# Nanobody mutations at the interface with a BrnT family toxin

The target was a bacterial BrnT family toxin: MRFEWDERKRLRNIDKHGLDFRDVFMLFEAPHVIVPSRHSGPEPRSLAIGAIEGRIVTTVFTRRGANRRIISLRSARDDERRHYLQLLS

Starting nanobody, numbered sequentially along the chain: QVQLQESGGGLVQAGGSLRVSCAASGRTLSTHGIAWFRQAPGKEREFLAAMMRKGKELYGDSVRGRFTISRDYAKNSVDLQLDGLRPEDTAVYYCAAVSNYARRISTDLVLYWGQGTQVTVSS

The two are predicted to dock like this:
Amino acid sequence: MRFEWDERKRLRNIDKHGLDFRDVFMLFEAPHVIVPSRHSGPEPRSLAIGAIEGRIVTTVFTRRGANRRIISLRSARDDERRHYLQLLS
Amino acid sequence: QVQLQESGGGLVQAGGSLRVSCAASGRTLSTHGIAWFRQAPGKEREFLAAMMRKGKELYGDSVRGRFTISRDYAKNSVDLQLDGLRPEDTAVYYCAAVSNYARRISTDLVLYWGQGTQVTVSS
Repeated sequence: MRFEWDERKRLRNIDKHGLDFRDVFMLFEAPHVIVPSRHSGPEPRSLAIGAIEGRIVTTVFTRRGANRRIISLRSARDDERRHYLQLLS
Repeated sequence: QVQLQESGGGLVQAGGSLRVSCAASGRTLSTHGIAWFRQAPGKEREFLAAMMRKGKELYGDSVRGRFTISRDYAKNSVDLQLDGLRPEDTAVYYCAAVSNYARRISTDLVLYWGQGTQVTVSS
């Protein structure tokens, strides 16, 4: 599984959320939940909810063939956290 | 009557890829979640991944970012793409039907099992 992103967006995400897209592989290599996003643009988005170094996080991404394009990476919202914790129970 | 048929198993070299498919009878894919498990010799069946209602995907601990679940609408199947295969991935891979509302998957929640397909990874 390969990842791609806009480099300026990666730097803004670090500034805003303290999370680096370079670490997103950790989420996908551990237990996680993927749900479709409600985004209605021409390219469907998905949410992946999992953990990076003990933090429960959510990444927004699109599928690009074998690649996943990372749009954002942030702390999970309460409902997203509950979905993740239910997977582990 | 629910019937599940796995296909796509076989022999592959380490580092290789396979796609295993679970074809389901009738409307099973619309009324049930479909999960993939595997069983290595001498081990218990372990959960890998599941396709649930509304396109929700669940991934277990053993996947390690190497396996991807998808629905193939043309074949009426739920497929598991197995990438970066290692000899320890050698197992019988089982398709299973579960409640469409399950939030976690374990063997005791399985309603129907497929027959299994053998995946063998050589060094």

All structures and changes in binding here came from computation, not from measurement.

## CDR2 and the target's strand

The first design made the mutation G55->D in CDR2, where the glycine only grazed target I34 and P36. It ranked better than the start and became the current lead. D55 packed against target P36, although binder R103 lost its packing on target Q86. Having a side chain to rest on the proline ring probably accounted for the gain.

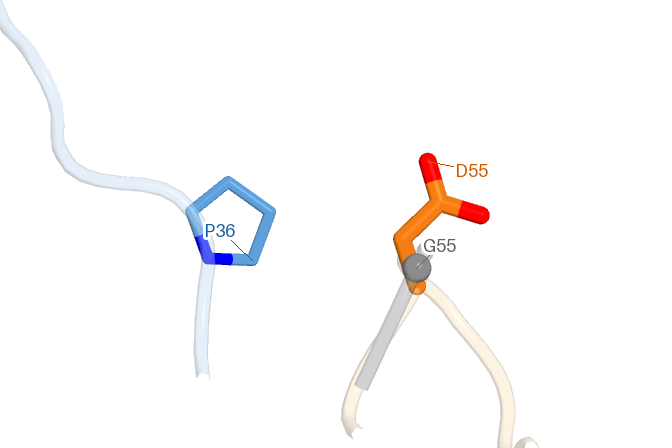
G55->D beside target P36, with the old side chain in gray, the new one in orange and target residues in blue. The close-ups each come from a single predicted structure, whose polar contacts are dashed; the description keeps to bonds found in a majority of the models.

Next came Y59->T with R103->P. Y59 had a backbone hydrogen bond to target H32 and packed on that residue and I34, while R103, in CDR3, brushed target Q86 and L87. The pair was predicted to be very harmful, and no reliable binding pose emerged. Threonine covers much less surface than tyrosine, and proline constrains a loop's backbone, so either could have been responsible.

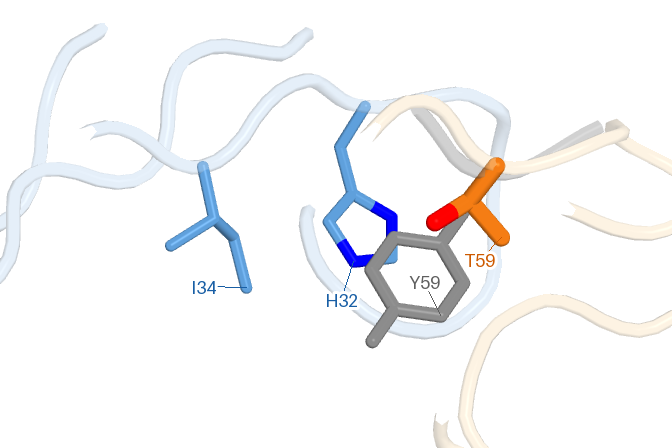
Y59->T overlaid on the lead's pose, with target H32 and I34.

K56->R was combined with Y59->R. K56 lay against target V33, V35 and H83, hydrogen bonding to the histidine, and Y59 covered target H32 and I34. This design ranked far worse, and could not be placed on the target with confidence. Two bulky, charged guanidinium groups may have suited this largely nonpolar surface poorly.

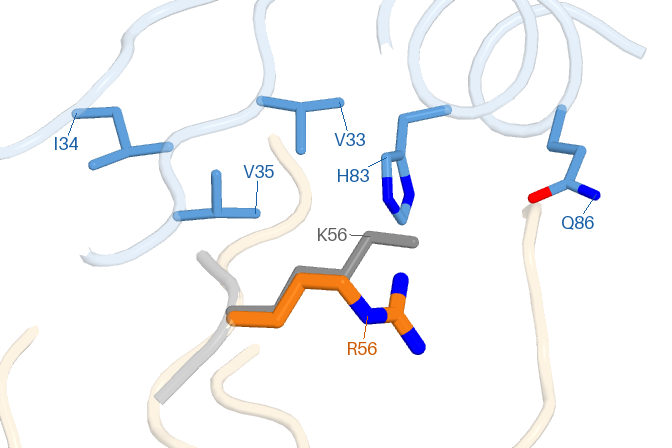
K56->R overlaid on the lead's pose, with target V33, I34, V35, H83 and Q86.

E57->T changed a residue with several jobs: a backbone hydrogen bond to target I34, packing on the same residue, and a salt bridge to target R63. The mutation was computed to be strongly unfavorable, leaving the pose uncertain. Threonine usually does well in strands, but it is short and neutral, so the missing acid was a likely cause.

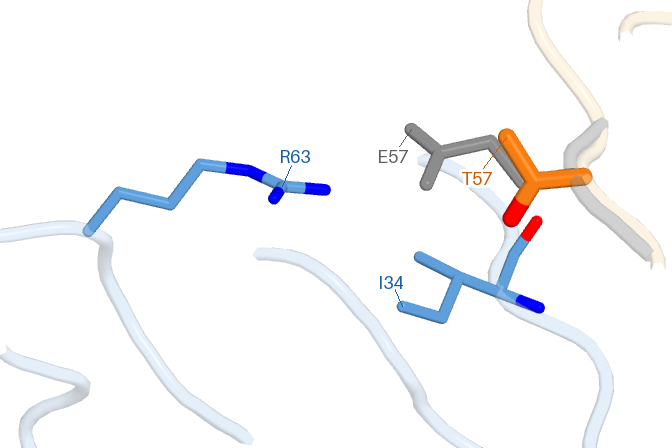
E57->T overlaid on the lead's pose, with target I34 and R63.

E57->M put a longer side chain at the same spot between target I34 and R63. It too ranked far below the current lead, without a dependable pose. Methionine has roughly glutamate's reach and could in principle pack on isoleucine, which suggested that length alone could not replace the charge.

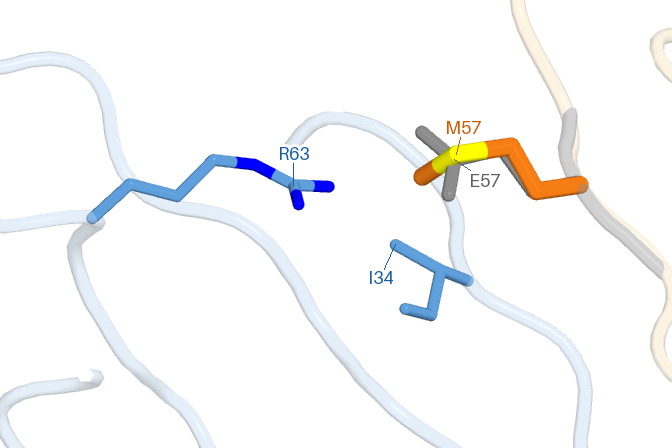
E57->M overlaid on the lead's pose, with target I34 and R63.

Another design paired E57->I with L58->F. Alongside the glutamate's contacts with target I34 and R63, L58 packed on target V33 and L87. The prediction was that this was very harmful, and no convincing complex formed. Loss of the acid could have been enough, so the result said little about phenylalanine at 58.

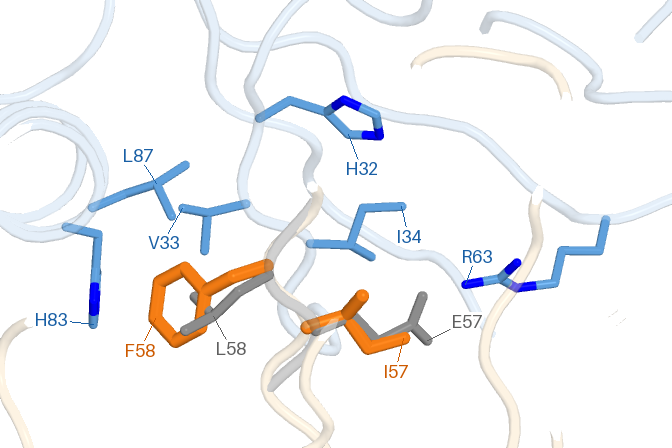
E57->I and L58->F overlaid on the lead's pose, with target H32, V33, I34, R63, H83 and L87.

K56->R appeared again, now with Y59->L, altering the contacts with target V33, V35 and H83 on one side and H32 and I34 on the other. The design ranked much worse, and its pose was unresolved. Leucine is hydrophobic but lacks tyrosine's flat ring, which may have mattered, though the arginine was an equally possible cause.

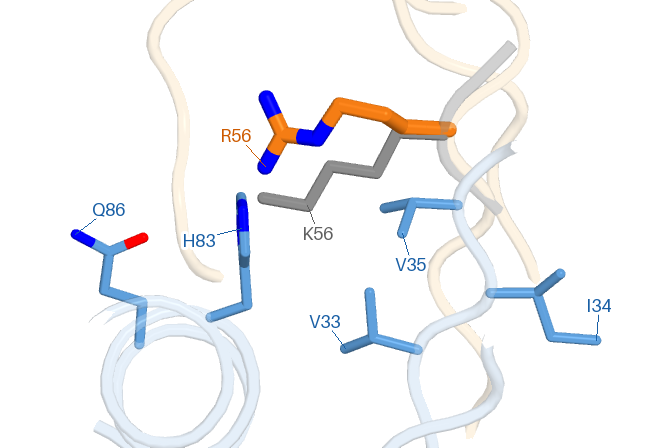
K56->R overlaid on the lead's pose, near target V33, I34, V35, H83 and Q86.

## The loops around the strand contact

In CDR3, R104->N replaced an arginine that made only glancing contact with target Q86, L87 and S89. This was computed to be highly unfavorable, with no trustworthy pose. Such light contacts did not explain so large an effect, though the arginine may have helped shape the loop.

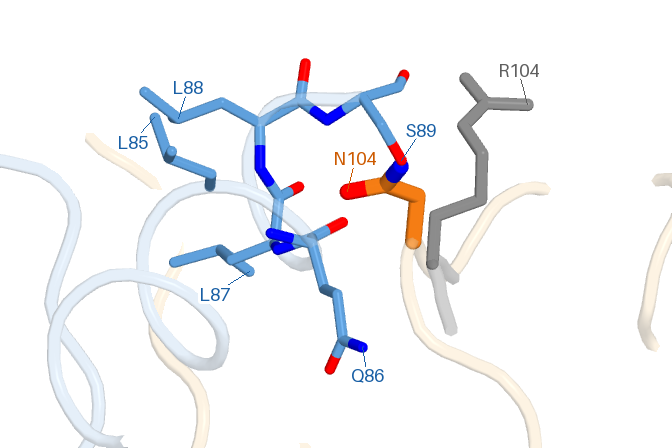
R104->N overlaid on the lead's pose, with target L85 through S89.

T31->S in CDR1 came with K54->N in CDR2. T31 had no consistent target contact, and K54 just skimmed target P36. Together they were predicted to be helpful, and both were carried into the new lead. Neither position's contacts changed, but binder R103 regained its packing on target Q86. The benefit may have been indirect and could not be assigned to either mutation.

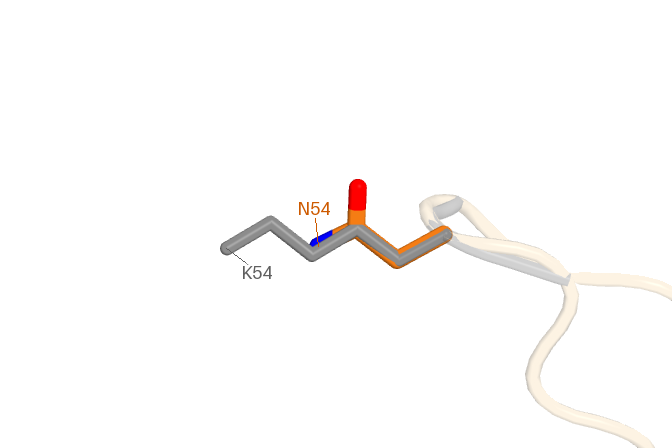
K54->N, with no target residue close enough to draw.

Y59->G and R103->K followed, at the tyrosine on target H32 and I34 and the arginine now resting on target Q86. The combination ranked far worse and yielded no confident placement. Glycine removes the ring and makes a strand more flexible, a plausible cause, although lysine might also have been a poor substitute for arginine.

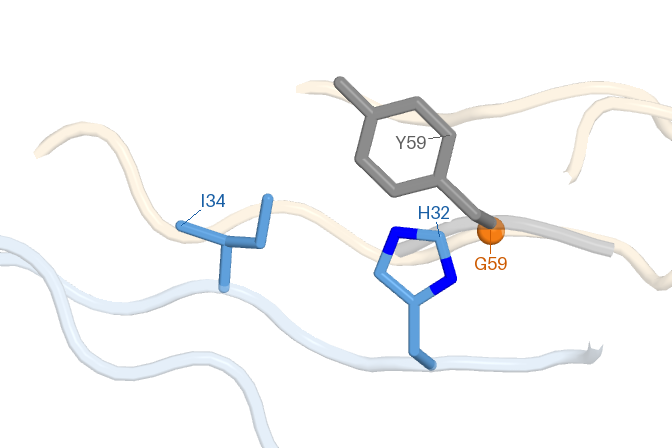
Y59->G overlaid on the lead's pose, with target H32 and I34.

E57->G was tried with R103->N. In this lead, E57 kept its backbone bond and packing with target I34, though the salt bridge was not evident, and R103 packed on target Q86. The result was strongly unfavorable by computation, and the pose was in doubt. Both side chains became shorter and neutral, probably weakening contacts with the target's strand and helix at once.

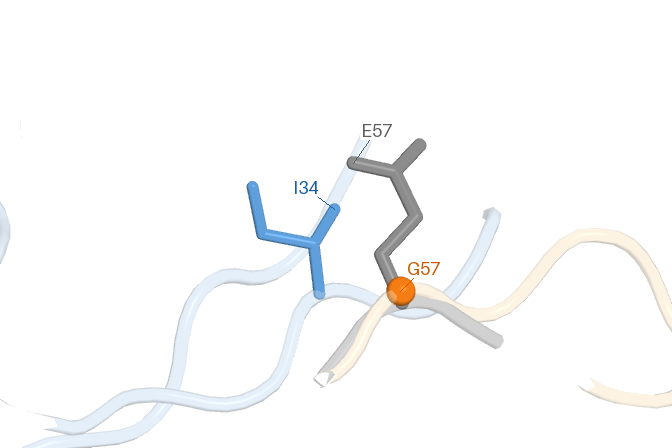
E57->G overlaid on the lead's pose, with target I34.

## The patch around target V35 and H83

K56->H was paired with R104->I. The lysine packed on target V33, V35 and H83 and hydrogen bonded to H83, while the arginine lightly touched target Q86, L87 and S89. This design ranked far worse. H56 still packed on V35 and H83 but lost V33 and the hydrogen bond, and I104 kept the same faint contacts. Histidine may have fitted poorly, but since the other mutation at 104 was predicted to be very harmful alone, losing that arginine was also a suspect.

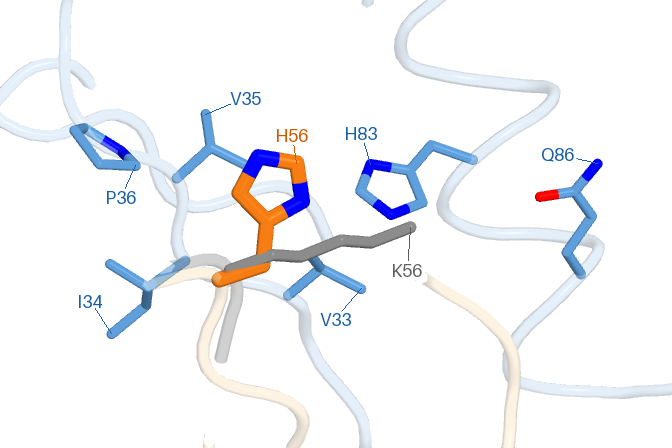
K56->H with target V33 through P36, H83 and Q86.

K56->D reversed the charge facing target V33, V35 and H83. It was predicted to be harmful. D56 merely brushed target I34, V35, P36 and H83, although binder R104 gained packing on target S89. Aspartate was probably too short and polar to cover the patch as lysine's hydrocarbon stem had.

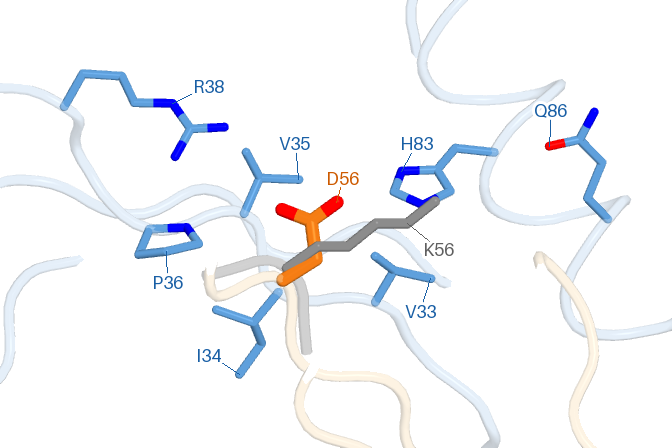
K56->D with target V33 through P36, R38, H83 and Q86.

K56->I placed a branched hydrocarbon at that same site, where lysine had both packed and hydrogen bonded. It ranked better and took over as the current lead. I56 packed on target V35 and H83, without the hydrogen bond or the V33 contact, so nonpolar packing apparently mattered more than charge. Binder R104 again reached target S89, but it had also done so with D56, making that an insufficient explanation.

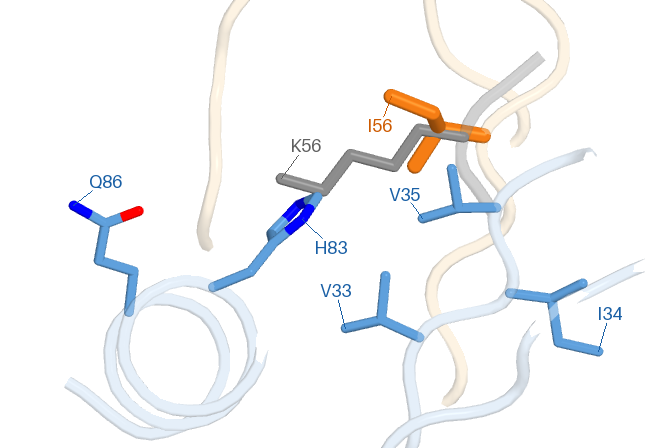
K56->I with target V33, I34, V35, H83 and Q86.

## The strand pairing and CDR3

E57->V came with L58->M. E57 was engaged with target I34 and once more salt bridged to R63, and L58 sat on target V33 and L87. The two were computed to be very unfavorable, with no settled pose. This fitted the apparent need for an acid at 57 and left methionine's own effect unknown.

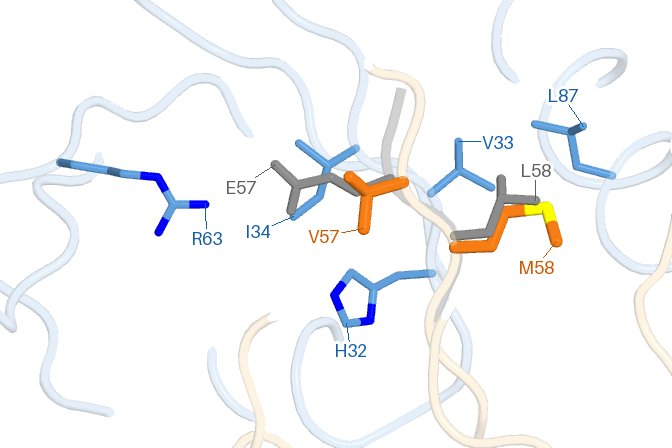
E57->V and L58->M overlaid on the lead's pose, with target H32, V33, I34, R63 and L87.

S99->D and Y101->R changed two CDR3 residues that had no persistent contact with the target. The design ranked better, and both mutations were kept. Neither new residue made steady contact either, so direct interactions did not explain the gain. A change in the loop's preferred shape was one possibility.

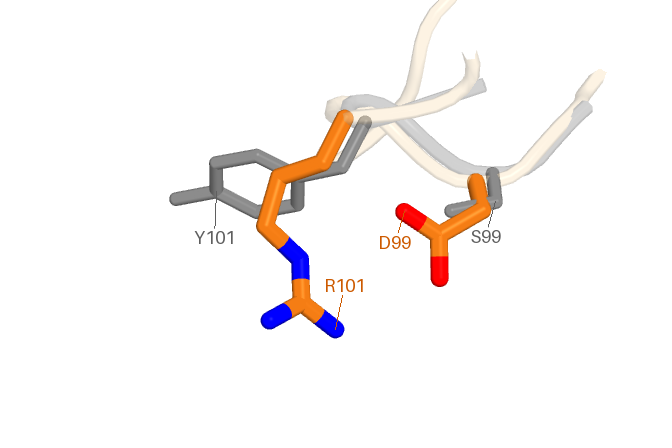
S99->D and Y101->R, with no target residue near enough to show.

## What the target wants from a binder

That last design was the best overall, carrying T31->S, K54->N, G55->D, K56->I, S99->D and Y101->R. It ranked far better than the start and had a confidently predicted interface.

Final sequence: QVQLQESGGGLVQAGGSLRVSCAASGRTLSSHGIAWFRQAPGKEREFLAAMMRNDIELYGDSVRGRFTISRDYAKNSVDLQLDGLRPEDTAVYYCAAVDNRARRISTDLVLYWGQGTQVTVSS

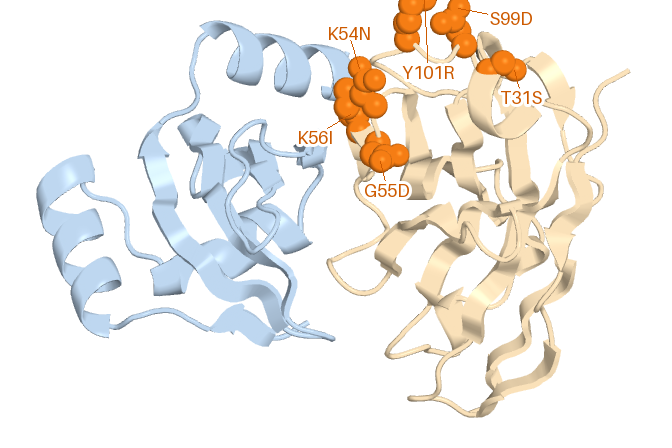
The final complex, with the target in pale blue, the binder in pale orange and the mutated side chains as orange spheres.

The predictions favored a CDR2 strand paired with the target's strand, through backbone hydrogen bonds from binder E57 to target I34 and from binder Y59 to target H32. In the final model, framework D61 packed on target P31, and framework G65 made a backbone bond to target F28.

Along that strand, the favored side chains were aspartate at 55 beside target P36, isoleucine at 56 against target V35 and H83, and glutamate at 57 facing target R63. Leucine at 58 and tyrosine at 59 supplied further packing and looked worth keeping, though neither was mutated alone.

In CDR3, the predictions favored retaining both arginines. R103, also never mutated alone, ended up packing and hydrogen bonding with target H83 and Q86 and making a backbone bond to target L87, while R104 packed on target S89. The clearest things to avoid were a neutral residue at 57, aspartate at 56 and asparagine at 104, the last a reminder that a lightly contacting residue could still matter greatly to predicted binding.